User: The target is eukaryotic translation initiation factor 5A from Symbiodiniaceae, possibly just one domain of it.

Target sequence: MQRNLDNEMDFERTDAGASQTYQQQAGTIKKGSYVMLKGHPCKIMEVTTFSPGKHGHAKAHMVGLDIFTGKKYEETSQTSHNMDVPVVTKTEYPLMNLNADTGAVSLLRDNGELKIDLNLPAAPAGKPTEDDAKLQADILRAFAKDLLITLNVIAACGMEKVISFSATD

Starting binder: SREREVNKDLRKIFQFLFNGENSDDDLDELEKAIKELLKEIKDDKDFKPEVIALKAFLEEVKELKKQ

Co-folded model of the target and the binder:
Amino acid sequence: MQRNLDNEMDFERTDAGASQTYQQQAGTIKKGSYVMLKGHPCKIMEVTTFSPGKHGHAKAHMVGLDIFTGKKYEETSQTSHNMDVPVVTKTEYPLMNLNADTGAVSLLRDNGELKIDLNLPAAPAGKPTEDDAKLQADILRAFAKDLLITLNVIAACGMEKVISFSATD
Amino acid sequence: SREREVNKDLRKIFQFLFNGENSDDDLDELEKAIKELLKEIKDDKDFKPEVIALKAFLEEVKELKKQ
Repeated sequence: MQRNLDNEMDFERTDAGASQTYQQQAGTIKKGSYVMLKGHPCKIMEVTTFSPGKHGHAKAHMVGLDIFTGKKYEETSQTSHNMDVPVVTKTEYPLMNLNADTGAVSLLRDNGELKIDLNLPAAPAGKPTEDDAKLQADILRAFAKDLLITLNVIAACGMEKVISFSATD
Repeated sequence: SREREVNKDLRKIFQFLFNGENSDDDLDELEKAIKELLKEIKDDKDFKPEVIALKAFLEEVKELKKQ
């Protein structure tokens, strides 16, 4: 009964959502778009194209920040080669409830269901940054004032993060 | 604005239903509040998600009152 404890567990723990990325030529990638760099979903901050020597293929050097952690990644690729581009969605949700002790938020989906799987600070890939802590504090203050709050949530590669909010009286 | 007032009321209903203790009197008050808000917005396309959520909350209150 002790045959498969290792390999099968790995498959169950993988975020293997179908079609989380698509392919695009490196030469078409621009600043502000999203690309998988070193296996991380990144927003591109800089693209430099160059040709090494007379006979070398054109290359693109890309610098990006991980959407969820803010860490910098870099990669160079021939402009004719494909790179993986993550499917990224940004969604606004009205905030229905915020548990100040746990950071759990209840958000209203467009279909009327409640989204309850997120917490503040929303740092799914690491420890909260100072920016994450500030965002949480600002949301808590707005919630305590009974303001109408909308959370902006970014999603990619099976991960989600609250990245900003708006509040109106 | 009407949108702000509806969303504020919806949040209060949610918080009472899911965060509070619910005596029989609390459930009666909550049911009345839900029905009043639904009557106001049920045919307004701008509040379709809110109407769906309120109907679900109403069913939850009714189930709790049966216990």

How does this 67-residue miniprotein sit on it?

Reply: Every structure and binding effect here is computed, not measured. On binder helix 1, Leu10 and Phe14 lie against the target's Met96, Gln15 and Asn19 meet its Asn97, and Arg11 reaches its Asp146 loop. Helix 3 rests along target residues 108 to 114. Throughout, positions above 67 are the target's and the rest are the binder's. The best design so far serves as the template for each new one.

User: Say what R4K with D46N does to the interaction with the target.

Reply: It tightens the predicted interaction, and this design becomes the template. In helix 1, Lys4 keeps arginine's contact with target Leu148 but drops its hydrogen bond to the Asp169 backbone, while Asn7 slips away from Leu148. Loop position 46 has no lasting target contact either way. The contacts don't explain the gain.

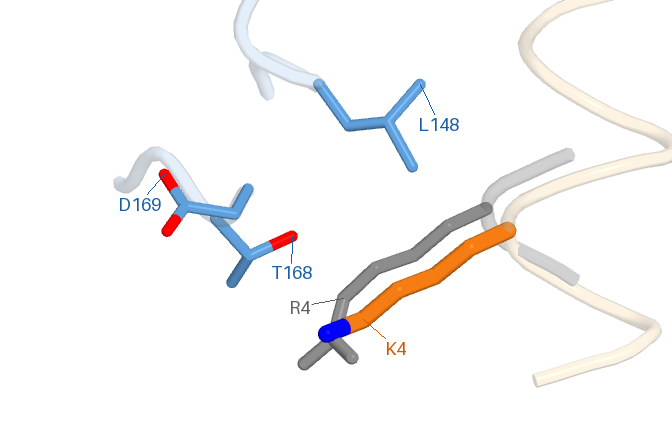
R4K near target Leu148, Thr168 and Asp169, with the old side chain gray, the new one orange and target residues blue. These views use one predicted model apiece and draw its polar contacts as dashes; the text follows the consensus of the predictions, so the two can differ.

User: Could you help me understand how N7H, R11Q and A53G affect recognition?

Reply: Predicted recognition suffers, and no reliable placement emerges. Asn7 and helix 3's Ala53 only graze the target, but Arg11 forms a salt bridge with Asp146 and hydrogen-bonds to the backbone of Asp146 and Leu147. Neutral glutamine cannot keep that bridge, making it the main suspect.

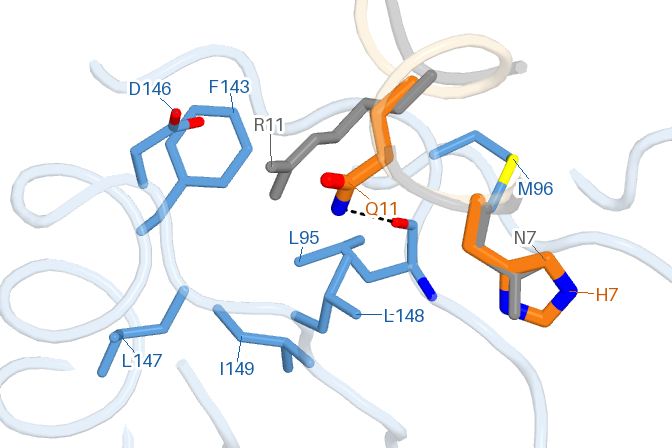
R11Q and N7H near target Met96, Asp146, Leu147 and Leu148.

User: Is binding better after Q15M, or not?

Reply: No, it's predicted to be far worse, with the binder's position uncertain. Gln15 lies against target Asn97 and hydrogen-bonds to the Met96 backbone. Methionine is similar in size but lacks the amide, so that bond probably matters.

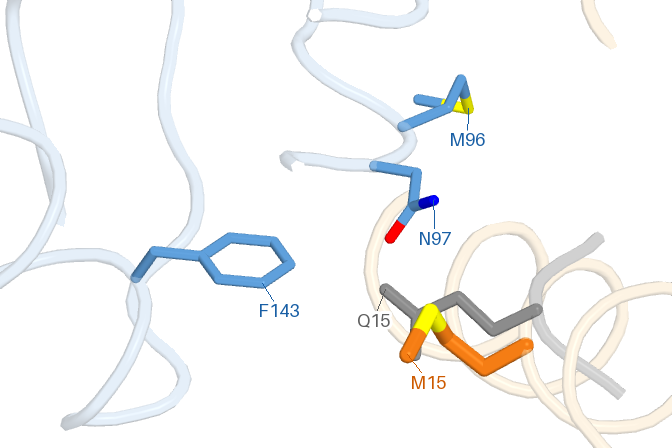
Q15M near target Met96, Asn97 and Phe143.

User: What do R11Q and N19L do to the interaction?

Reply: They loosen it greatly in the prediction, leaving no dependable arrangement. Besides removing Arg11's charge, they replace Asn19 with a side chain unable to hydrogen-bond to target Asn97. Either loss could contribute.

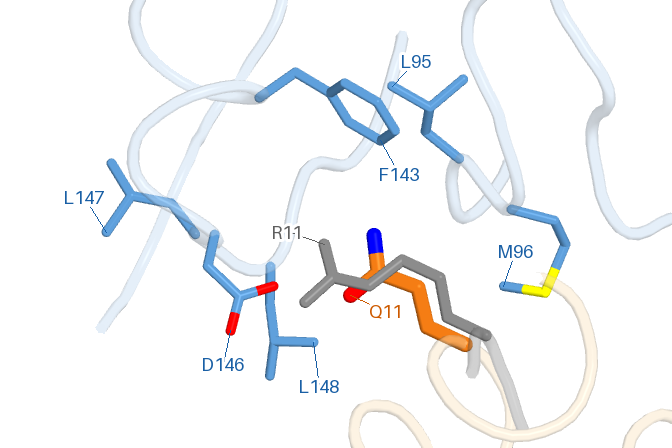
R11Q near target Met96, Asp146 and Leu147.

User: How do R11V, I52V and A53L affect recognition?

Reply: Modelled recognition suffers badly, and the fit is unresolved. Valine offers the Asp146 loop neither charge nor side-chain hydrogen bonds. On helix 3, Ile52 shrinks where it touches target Asn111 and Gly112, while Ala53 grows beside Leu108. Their effects can't be separated.

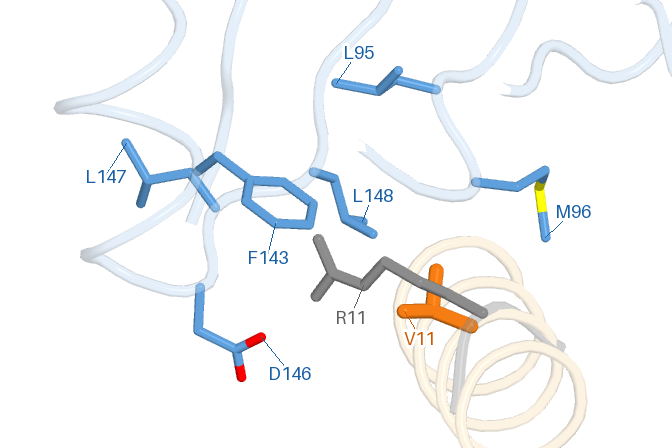
R11V laid onto the earlier design's pose, near target Met96, Asp146 and Leu147.

User: Is binding better after P49Q?

Reply: No, it's expected to be worse, and the placement becomes doubtful. Pro49 rests against target Asp110. Its rigid ring may both fit that loop and shape this end of helix 3, which flexible glutamine would do less well.

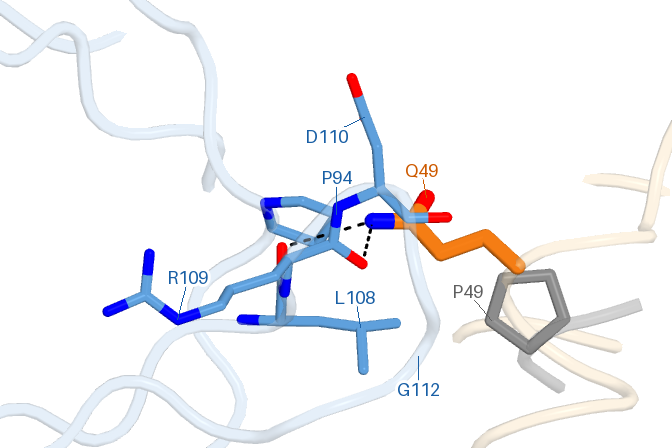
P49Q near target Leu108, Arg109 and Asp110.

User: Say what R11S with P49F does to the interaction.

Reply: It loosens the predicted interaction sharply, with no convincing docking. Serine is short and uncharged, ill suited to Arg11's role at target Asp146, and bulky phenylalanine replaces the compact proline beside Asp110. Both plausibly hurt.

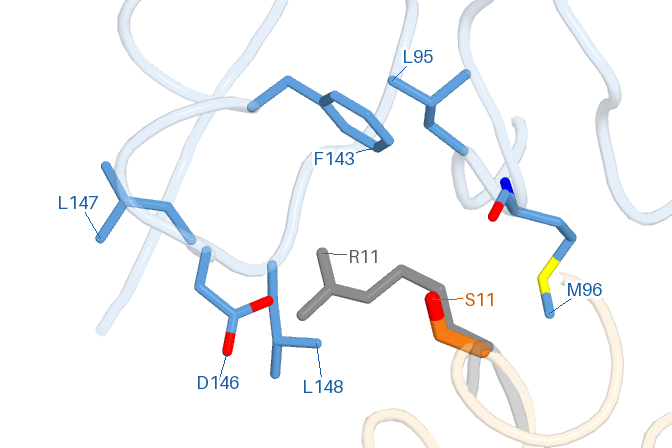
R11S laid onto the earlier design's pose, near target Asp146 and Leu147.

User: I wonder how Q15E and A53I affect recognition.

Reply: Computed recognition suffers severely, and the binding position is unclear. Glutamate keeps Gln15's shape but cannot donate a hydrogen bond to the target's Met96 backbone. Branched isoleucine may also crowd Leu108 and Gly112, which Ala53 just brushes.

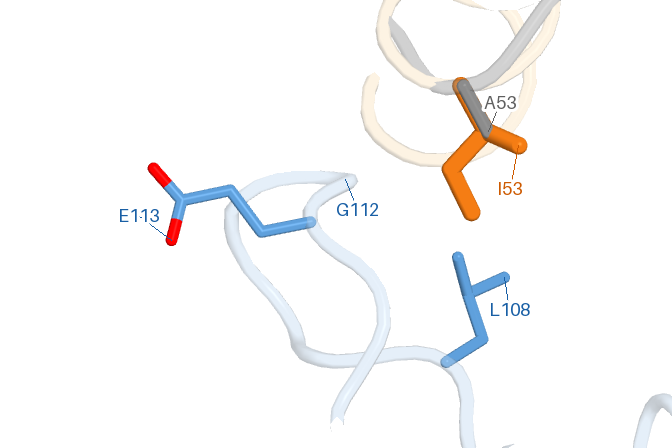
A53I laid onto the earlier design's pose, near target Leu108, Gly112 and Glu113.

User: Is binding better after K8R and F14Y, or not?

Reply: Yes, far better in the prediction, and this becomes the template. Arg8 keeps lysine's contact with target Leu148 and adds hydrogen bonds to the backbone of Asp146 and Asp169, which its broad guanidinium group suits. Tyr14 preserves phenylalanine's contacts with Met96, Asn97, Ser106 and Leu114, and its hydroxyl bonds to Ser106. Both add polar links without sacrificing packing, so either or both could be responsible.

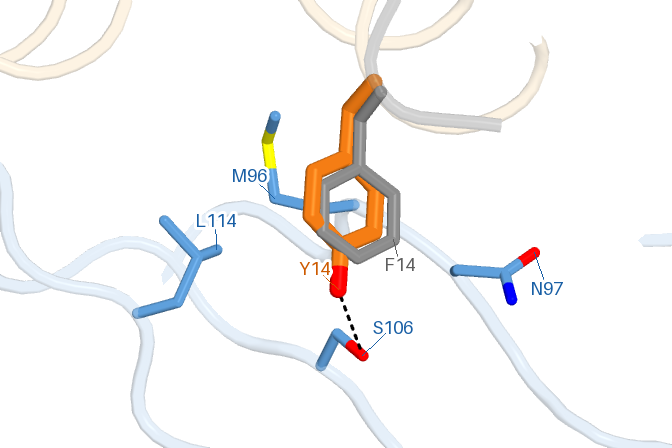
F14Y among target Met96, Asn97, Ser106 and Leu114.

User: What do K4M and P49L do to the interaction?

Reply: They loosen it heavily in the model, which finds no trustworthy fit. Lys4, lying against target Leu148 and Thr168, loses its charged tip. Leucine removes the proline ring beside Asp110, a likely cost given P49Q.

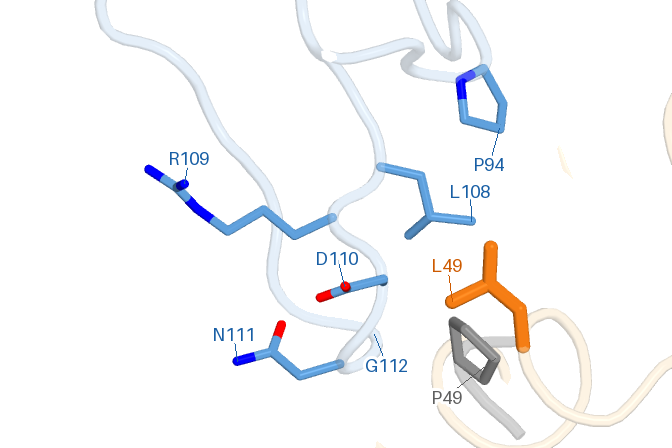
P49L near target Leu108, Asp110 and Asn111.

User: Help me understand the effect of L10A, I34A and E63R on recognition.

Reply: Predicted recognition drops steeply, and the placement is unreliable. Only Leu10 touches the target consistently, and alanine would cover less of Met96. Shrinking Ile34 in helix 2 or reversing Glu63's charge in helix 3 might instead disturb the binder's own fold.

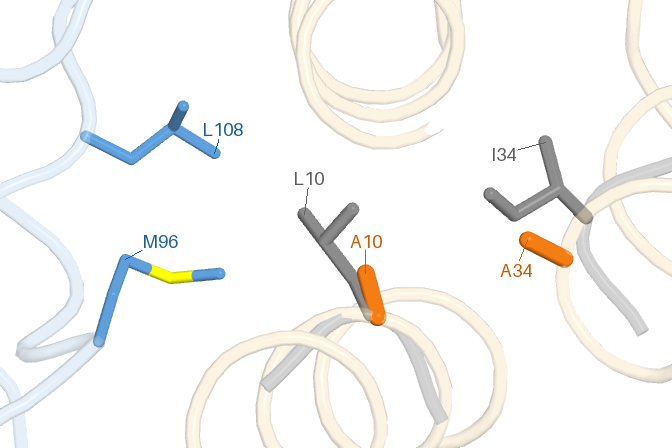
L10A and I34A, shown with target Met96 and Leu108.

User: Is binding better after L10A, R11A and E50K?

Reply: No, it's predicted to be much worse, without a settled position. The alanines cut back the side chains covering target Met96 and remove Arg11's bonds to the Asp146 loop, a plausible explanation. Position 50, against Leu108, also reverses charge.

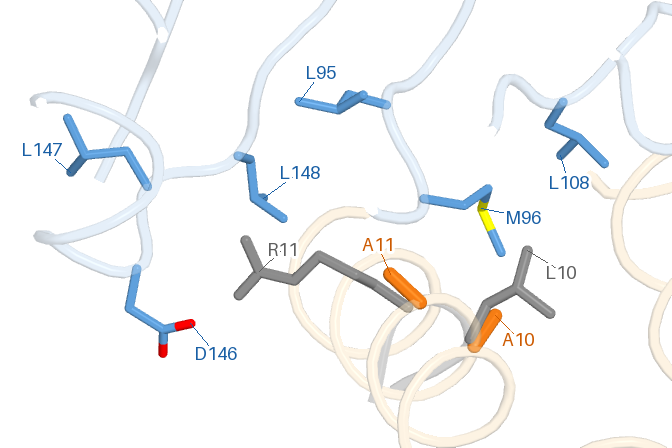
R11A and L10A laid onto the earlier design's pose, near target Met96, Leu108 and Asp146.

User: Say what R11K, K12H and D26E do to the interaction.

Reply: They tighten the modelled interaction and enter the template. Lys11 retains arginine's salt bridge, backbone hydrogen bonds and Met96 contact, suggesting this position needs a long, positive side chain. His12 trades lysine's salt bridge with target Asp146 for a hydrogen bond and close contact. Position 26, in helix 2, still has no steady target contact. Elsewhere, Lys4 gains a hydrogen bond to Thr168 and Glu50 eases off Leu108. No mutation can be credited alone.

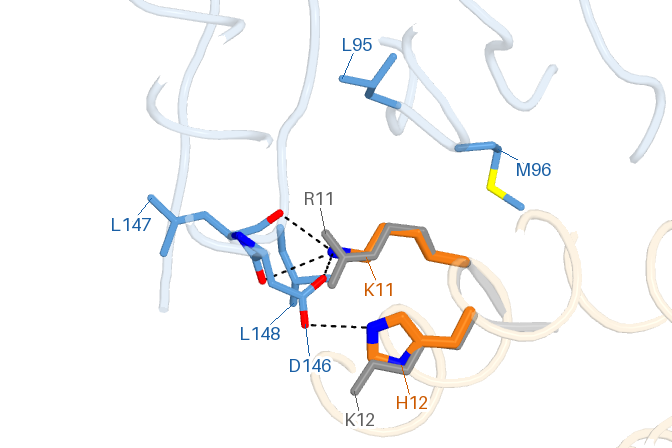
R11K and K12H near target Met96, Asp146 and Leu147.

User: How does L54A affect recognition?

Reply: Predicted recognition looks essentially the same, so the template stays. Neither side chain at this helix 3 position keeps contact with the target, which probably explains the tolerance.

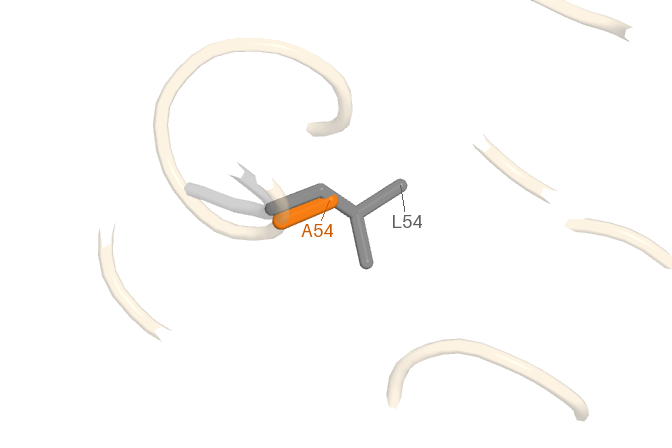
L54A, with no target residue close enough to draw.

User: Is binding better after E50D, A53L and F57Y, or not?

Reply: No, it's computed to be far worse, and the docking is uncertain. Glu50 and Ala53 only skim the target, while Phe57 lies against Met96 and Leu114. A hydroxyl may suit that greasy patch poorly, or Leu53 may crowd it.

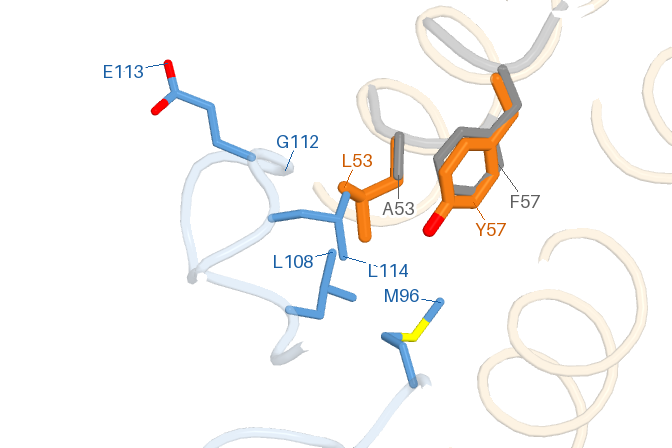
F57Y and A53L laid onto the earlier design's pose, near target Met96, Leu108 and Leu114.

User: What does N7M do to the interaction?

Reply: It tightens the predicted interaction, giving a new template. Asn7 scarcely reaches target Leu148, whereas Met7 settles against both Leu148 and Pro94. A longer, nonpolar side chain appears to suit these hydrophobic neighbours.

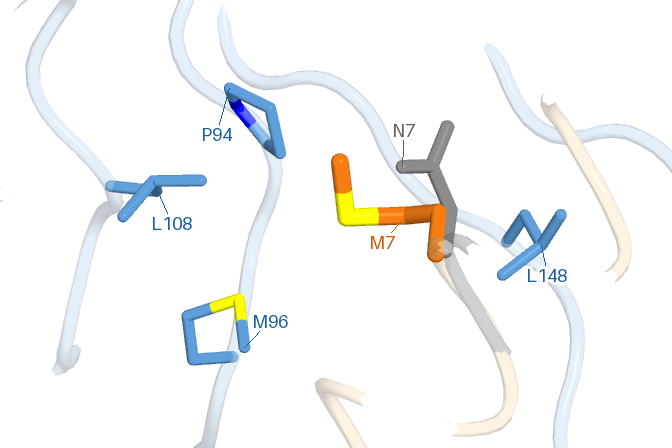
N7M near target Pro94, Met96 and Leu148.

User: I wonder how Y14H and A53M affect recognition.

Reply: Modelled recognition suffers greatly. His14 keeps Met96, Asn97 and Leu114 but loses tyrosine's contact and hydrogen bond with target Ser106. Met53 reaches Met96, Leu108 and Leu114, yet Phe57 loses Leu114 and Ile52 loses Asn111. The added bulk may displace its neighbours.

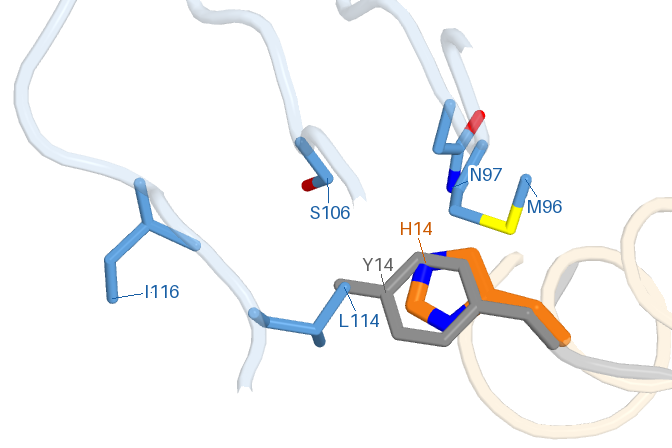
Y14H near target Met96, Asn97, Ser106 and Leu114.

User: Is binding better after M7K and A53M?

Reply: No, it's expected to be far worse. Lys7 keeps target Leu148 but gives up Pro94. Met53 touches Met96, Leu108, Gly112 and Leu114, and Pro49 and Glu50 gain Leu108, but Phe57 again loses Leu114. The extra contacts apparently don't repay the losses.

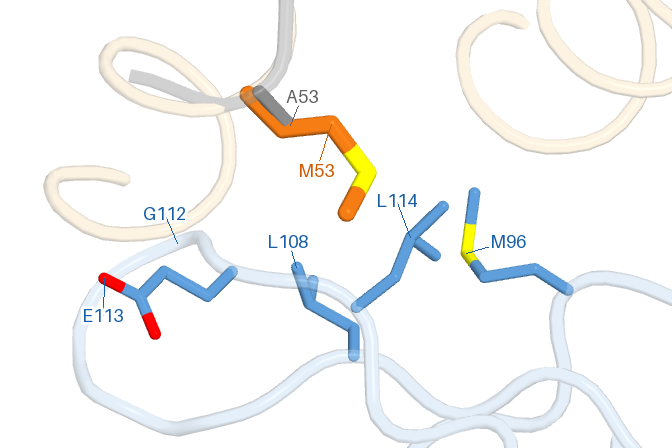
A53M near target Met96, Leu108, Gly112 and Leu114.

User: Which design is best overall?

Reply: The one carrying R4K, N7M, K8R, R11K, K12H, F14Y, D26E and D46N. Its interface is modelled with confidence, and it is predicted to bind far better than the starting design.

Final binder: SREKEVMRDLKHIYQFLFNGENSDDELDELEKAIKELLKEIKDDKNFKPEVIALKAFLEEVKELKKQ

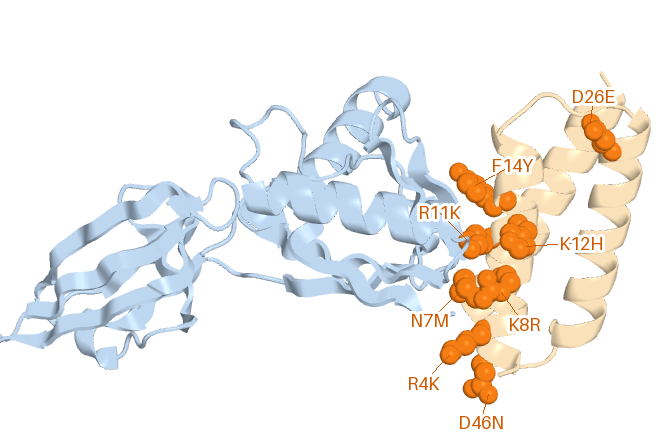
The final complex, with the target pale blue, the binder pale orange and side chains that differ from the start as orange spheres.

User: What does this target want from a binder?

Reply: The predictions favor a helix 1 that combines hydrophobic cover with well-placed hydrogen bonds. Met7 lies against the target's Pro94 and Leu148, Leu10 against Met96, and Tyr14 against Met96 and Leu114 while bonding to Ser106. The target's Asp146 loop suits long, positive side chains, arginine at 8 and lysine or arginine at 11, with His12 alongside and Lys4 reaching Thr168. Amides at 15 and 19 serve the Met96 backbone and Asn97.

On helix 3, the predictions favor keeping Pro49, Ile52, the small Ala53 and Phe57, while position 54 tolerates alanine. They argue against replacing Gln15 or Pro49, each costly when mutated alone. Neutralising position 11, shrinking Leu10 and changing Ala53, especially to something bulky, also look best avoided, though that evidence comes only from combined mutations.